Mutations in a minibinder against the UPF0125 protein Ga0061068_105152

The target, UPF0125 protein Ga0061068_105152 from Pseudomonadota, or possibly one domain of it: MAELRVDLVYAPAPGVIERVPLILPAGATVRDAVERSGILERHPDLRPSWERACSLFGRLVPPETPLADGDRVELTRPLIADPKAVRRRRARTPRDKNPEERTAP

The starting minibinder, 81 residues long: SVFSREAWADFVLIINAYAYYYRPHDDPVPLKKAIKAMAPGASDKTIDDLADRLGDADSIEEIQAAFDDFYARVEEEVENQ

Predicted complex (target, then binder):
Amino acid sequence: MAELRVDLVYAPAPGVIERVPLILPAGATVRDAVERSGILERHPDLRPSWERACSLFGRLVPPETPLADGDRVELTRPLIADPKAVRRRRARTPRDKNPEERTAP
Amino acid sequence: SVFSREAWADFVLIINAYAYYYRPHDDPVPLKKAIKAMAPGASDKTIDDLADRLGDADSIEEIQAAFDDFYARVEEEVENQ
Repeated sequence: MAELRVDLVYAPAPGVIERVPLILPAGATVRDAVERSGILERHPDLRPSWERACSLFGRLVPPETPLADGDRVELTRPLIADPKAVRRRRARTPRDKNPEERTAP
Repeated sequence: SVFSREAWADFVLIINAYAYYYRPHDDPVPLKKAIKAMAPGASDKTIDDLADRLGDADSIEEIQAAFDDFYARVEEEVENQ
């Protein structure tokens, strides 16, 4: 087991998947896969948050987690809801605005 | 089972991206369509429940529970067909 075959996967937008196959040395971690993949250079918006958003087959793991052959690392975005911020907005009774796509860029 | 582990991981990754993107738009339709496309064996109620829970989730634990419950319900629904 001198080498690991690992996939790194990221969904930057609905309907879009970026998949990077990697060959890594035995003992490599999730962090090694992320850094080797070039994903942070291609998607710099991940840099502040990616360490909290790593998963193996859908289960969140720390970046220091060791990899096994055949592992799949996913980068997700945590849902952005701060419970207090979301609760405060939802606790307001009326939906008197129509914020739909006409005003979005 | 209905999902290989790779297909399940794809499902979670992709559906979470839809939930994240469309949540500020308050529009569940693209999310429900994506769930249906990736899990065609799921009943409309099971799809609606996942979409509703992801739209309302306030923690990572609630998100994980929503996906886990969806997995279990789809497995039961397909087994009972």

The site spanned the target's strands and adjoining loops. Binder helix 1 ran across it, from target F57 and R72, over a largely nonpolar patch formed by target V9, Y10, A11, P14 and I17, to target R77 and L79. Binder helix 4 met target L60 and L79.

Every structure and outcome here was computed, and none came from an experiment. Each variant was made from the best design so far, the incumbent, and compared with it.

1. D58W left predicted binding about where it was. In a binder loop, the aspartate had only grazed target A81, whereas the tryptophan lay against target P83. Binder Y20 also picked up target P78, and binder R23 reached target I80. The added contacts brought no evident benefit, and the starting design remained the incumbent.

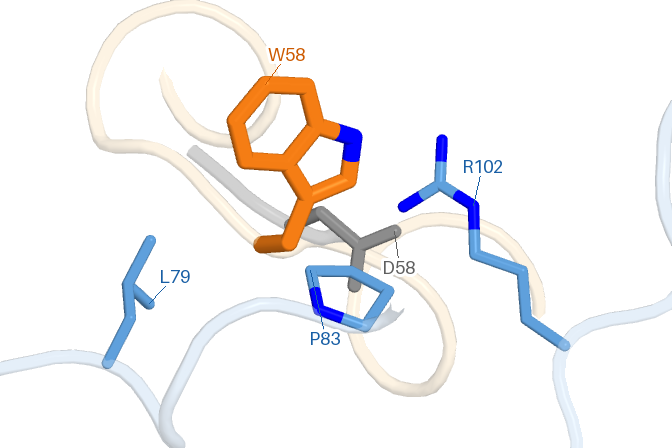
D58W near target L79, P83 and R102, with the old binder laid onto the new pose, the old side chain gray, the new one orange and target residues blue. Here and below, any dashes link polar atoms that lie close in one sampled model; some don't hold up in repeat predictions, and the text doesn't count them.

2. With E6M, the variant was expected to bind better than the incumbent. The glutamate on helix 1 had rested on target F57, and the methionine reached both F57 and target R72. A flexible, nonpolar side chain probably suited the aromatic ring and the arginine's aliphatic stem better than a carboxylate did. M6 was carried forward.

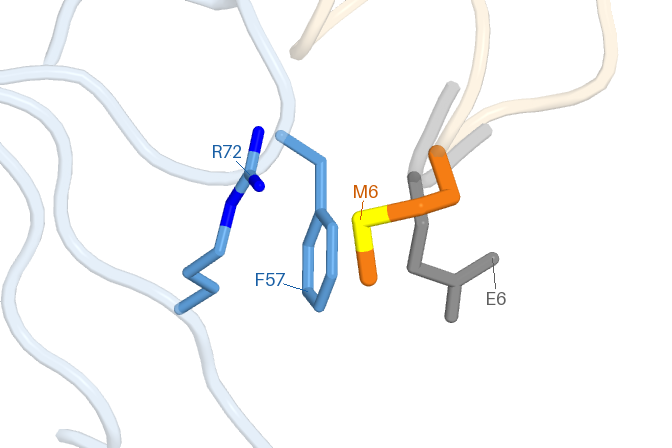
E6M beside target F57 and R72.

3. The modelled grip of the R23E variant loosened greatly. The arginine, late in helix 1, had only brushed target L79 and A85, yet with glutamate the binder could not be placed reliably. Those light contacts did not explain so large a loss, though repulsion from nearby target D82 may have contributed. R23 stayed.

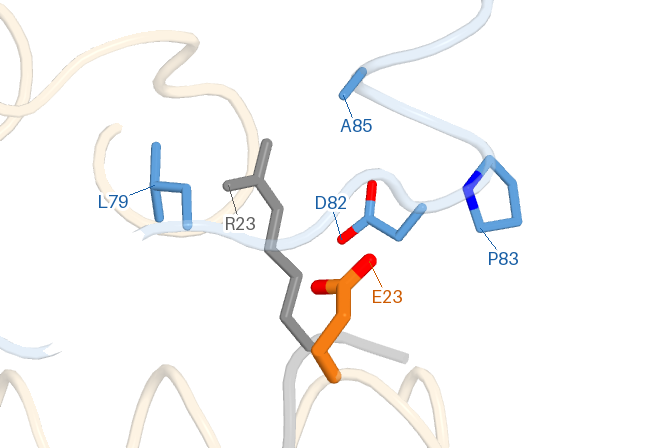
R23E laid onto the earlier design's pose, with target L79, D82, P83 and A85.

4. Introduced together, Y18K and D56Q produced a large loss in predicted binding. Y18 on helix 1 had lain against target P14, while D56 on helix 3 had scarcely reached target R88. The variant had no dependable pose and was dropped. Losing an aromatic ring against proline seemed the likelier cause, but neither mutation was tried alone.

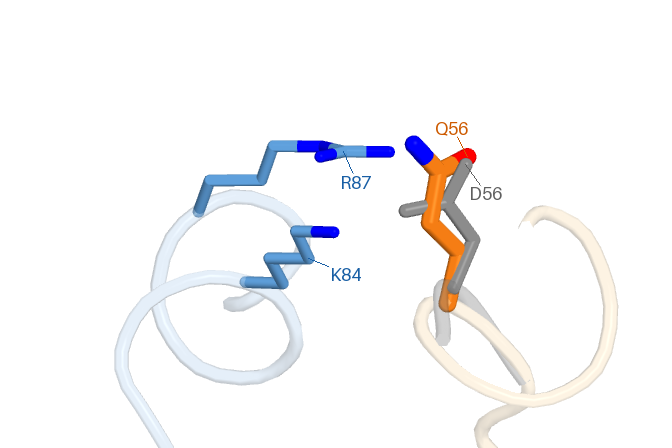
D56Q laid onto the earlier design's pose, with target K84 and R87.

5. D10W with A57V made the binder much weaker in the prediction. D10 on helix 1 had formed a salt bridge with target R72, and A57, in a loop, had just touched target L79. No convincing complex emerged, and the pair was discarded. Trading the charge pair for a bulky ring was a plausible cause, although the valine could have shared the blame.

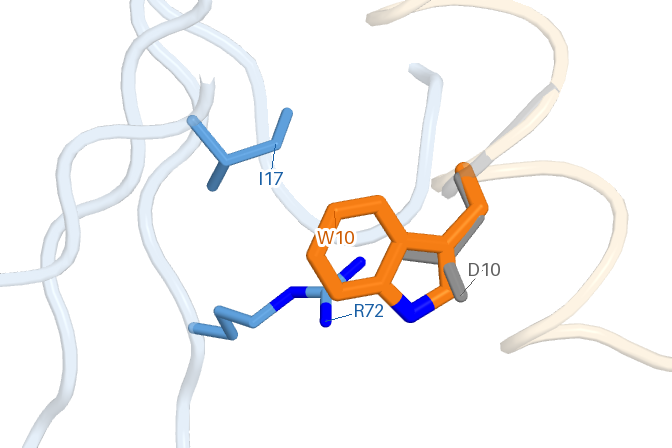
D10W near target I17 and R72.

6. Given I60P, the variant was expected to surpass the incumbent by a wide margin. In the incumbent, this helix 4 isoleucine made only glancing contact with target R52, L60 and T76. The proline settled against target R52 and L60, the pose shifted, and binder Q64 gained a hydrogen bond to the backbone of target L60. Proline is well tolerated at the start of a helix, and its compact ring may have let this one seat more closely. P60 was kept.

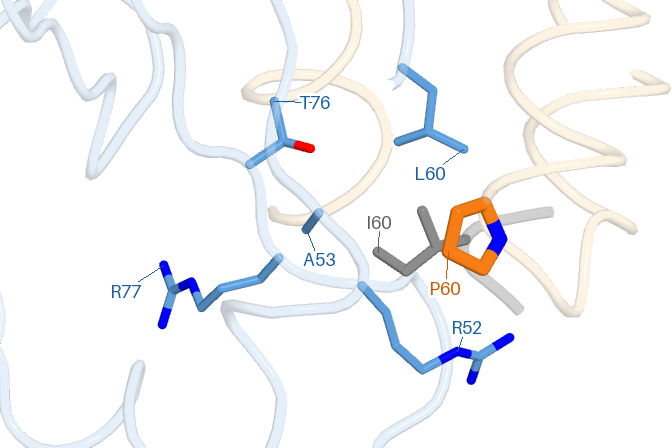
I60P among target R52, A53, L60, T76 and R77.

7. With R5W and S59W, the computed grip slackened sharply. On helix 1, W5 lay on target F57 as the arginine had. The loop serine had lacked a steady partner, and W59 now met target R52 and I80. These contacts did not account for the loss, and neither tryptophan was retained.

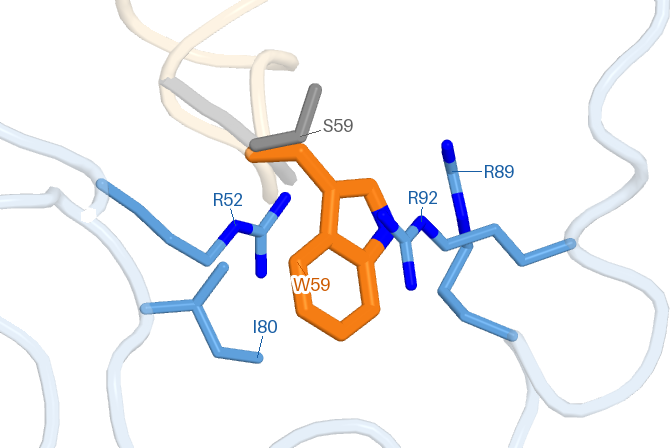
S59W with target R52, I80, R89 and R92, the old binder laid onto the new pose.

8. Putting M6Y and A17Y into the incumbent caused a steep fall in predicted binding. On helix 1, M6 had covered target F57 and R72, and A17 had sat against target A11. The variant could not be positioned with confidence and was set aside. A tyrosine may simply not have fitted where a methyl group faced the target, though its effect could not be separated from that of M6Y.

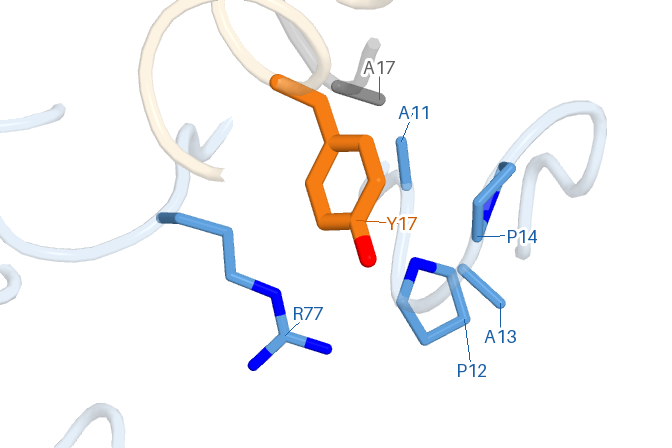
A17Y with target A11, P12, A13, P14 and R77.

9. P24I with I63M made the design a stronger predicted binder. P24, at the end of helix 1, had no consistent target contact, whereas the isoleucine reached target I80. On helix 4, M63 took over the packing against target L79. Binder A9 gained a backbone hydrogen bond to target R72 and binder A17 added target A13 and P14, while binder Y20 lost target L79. Better nonpolar coverage of the target's L79 and I80 loop may have helped, but the credit belonged to the pair, and both went forward.

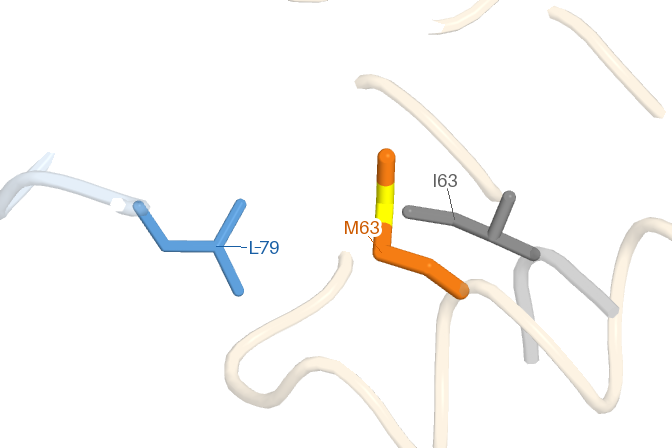
I63M beside target L79.

10. The variant carrying A9R and E61W was expected to fall far short of the incumbent. R9 on helix 1 kept the alanine's contact with target F57 and its backbone hydrogen bond, but pressed a positive charge close to target R72. W61 on helix 4 lay against target L60, which the glutamate had only skimmed. Binder Q64 and D68 engaged target R59, while binder M6 lost target F57 and binder I24 lost target I80. Charge repulsion was a reasonable suspect, though not isolated, and both mutations were rejected.

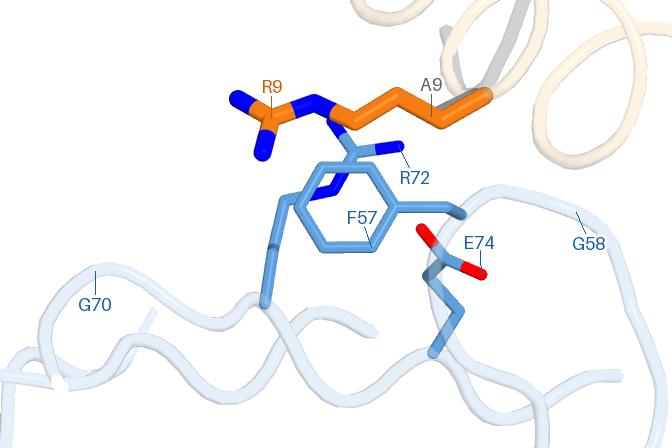
A9R among target F57, G58, G70, R72 and E74.

11. The predicted grip of the R23Q variant neither tightened nor loosened appreciably. By now R23 rested on target L79 and hydrogen-bonded to the backbone of target I80. The glutamine instead leaned on target I80 and P83. Taken with R23E, this suggested that avoiding a negative charge here mattered more than having a positive one. The incumbent kept its arginine.

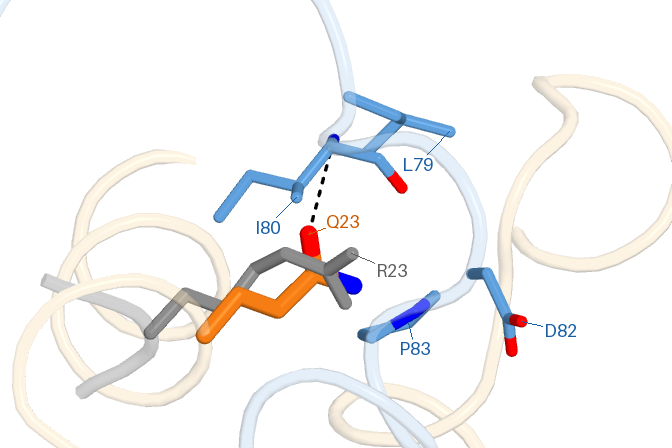
R23Q with target L79, I80, D82 and P83.

12. Together, L13F and A57E produced a loss in computed binding. In the middle of helix 1, F13 kept the leucine's contacts with target V9, Y10, A11 and I17 and added target E74. Loop residue 57 lost its faint contact with target L79. Binder Q64 and D68 again engaged target R59, but binder A17 came away from target A13 and P14. The larger ring may have propped the helix off that loop, although the glutamate could also have mattered. Neither was adopted.

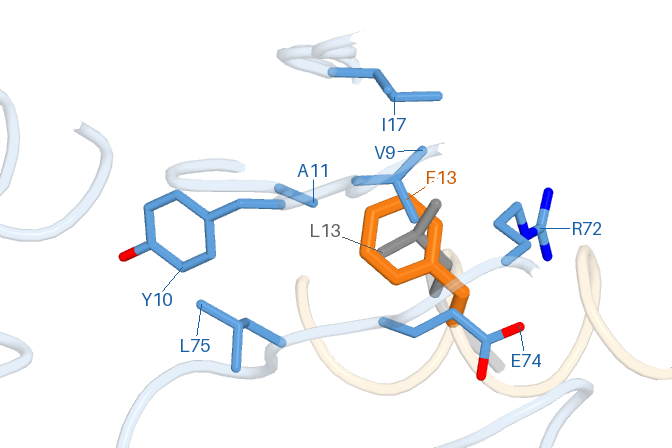
L13F among target V9, Y10, A11, I17, R72, E74 and L75.

13. D10G with I14V rendered the binder far weaker in the model. Both shortened side chains on helix 1: glycine gave up the salt bridge to target R72, and valine hardly reached target I17, where the isoleucine had packed. The backbone hydrogen bond from binder A9 to target R72 also disappeared, and glycine may have destabilized the helix. The result again pointed to D10 without isolating it, and the incumbent stood.

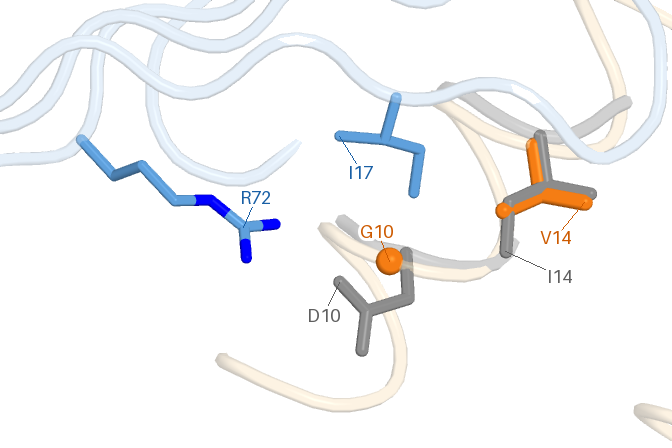
I14V and D10G with target I17 and R72.

14. With N16L, binding was expected to fall below the incumbent's. Either side chain reached from helix 1 to target T76, and the variant added a salt bridge between binder D68 and target R59. The contacts left the loss unexplained, though a polar amide may have been the better neighbor for a threonine. N16 was retained.

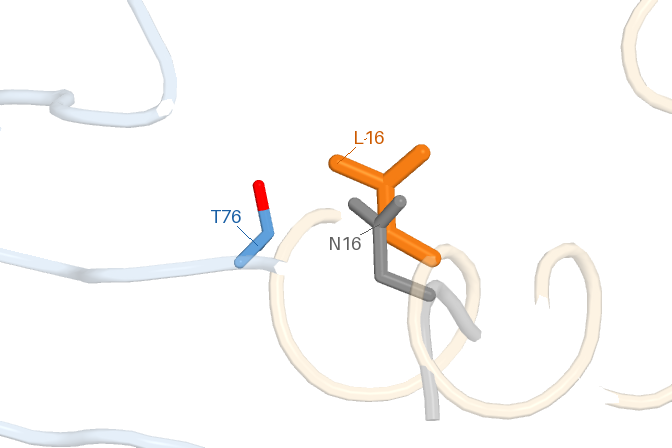
N16L beside target T76.

15. The M6T variant's modelled hold on the target loosened. The methionine had spanned target F57 and R72, while the threonine made no lasting target contact. New contacts from binder E61 to target L60 and from binder D68 to target R59 did not compensate. As with E6M, the position seemed to reward nonpolar reach, and M6 stayed.

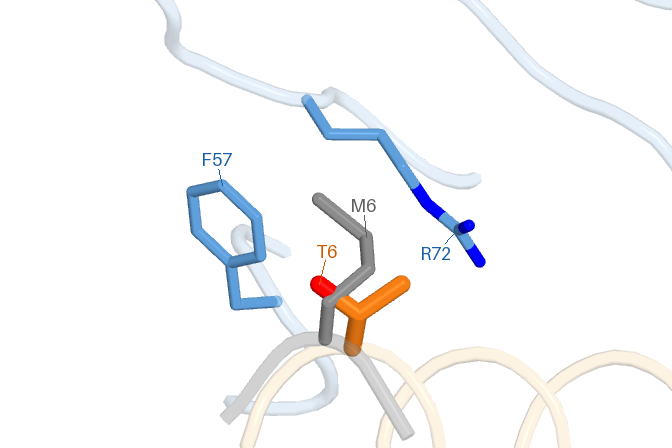
M6T near target F57 and R72.

16. Introduced into the incumbent, L13F and Y20F reduced predicted binding. F13 again added target E74 to the leucine's contacts. Farther along helix 1, F20 still lay on target R77 and gained target I80, but lacked the tyrosine's hydrogen bond to R77. Binder I14 lost target I17, and binder A17 lost target A13 and P14. That loss at A17 occurred in both L13F variants, consistent with crowding by the ring, though the missing hydroxyl could also have cost something. The pair was not kept.

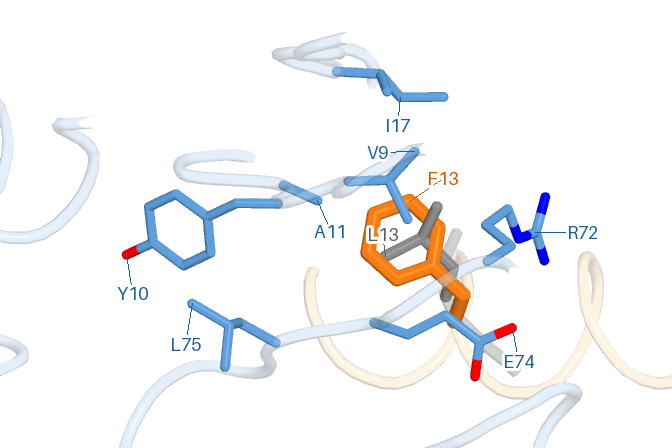
L13F with target V9, Y10, A11, I17, R72, E74 and L75.

The best design overall was variant 9, which carried E6M, P24I, I60P and I63M and was predicted to bind far better than the start, with a confidently modelled interface.

Its sequence: SVFSRMAWADFVLIINAYAYYYRIHDDPVPLKKAIKAMAPGASDKTIDDLADRLGDADSPEEMQAAFDDFYARVEEEVENQ

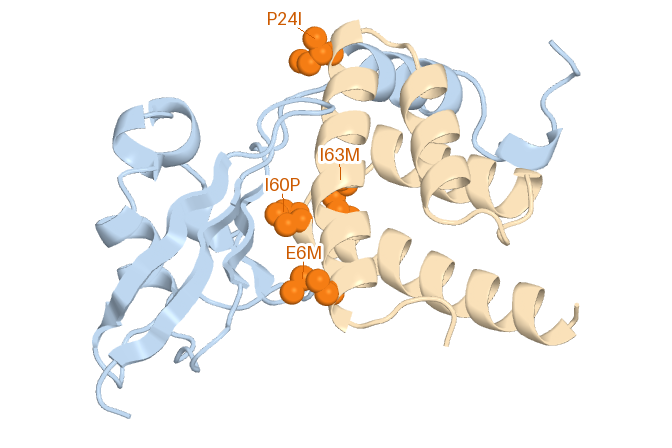
The whole final complex, with the target pale blue, the binder pale orange and side chains that differ from the start shown as orange spheres.

The predictions favored a binder whose first helix carried most of the interface. Against target F57 and R72, they preferred a long, flexible, nonpolar side chain at binder position 6. Paired mutations suggested, less firmly, keeping binder positions 9 and 17 small, 10 acidic, and 13 and 14 aliphatic, with tyrosines at 18 and 20 facing target P14 and R77. Asparagine was preferred to leucine at binder position 16, and either arginine or glutamine served at 23.

The largest predicted gain came from proline at binder position 60, against target R52 and L60. The nonpolar pair I24 and M63 added to it against target I80 and L79. The predictions disfavored an acid at binder position 23 and, in combination with other mutations, removal of binder D10, a positive charge beside target R72, and aromatic bulk at binder positions 13 and 17. Extra contacts alone were a poor guide: no variant with an added tryptophan, or with the salt bridge to target R59, improved on its incumbent.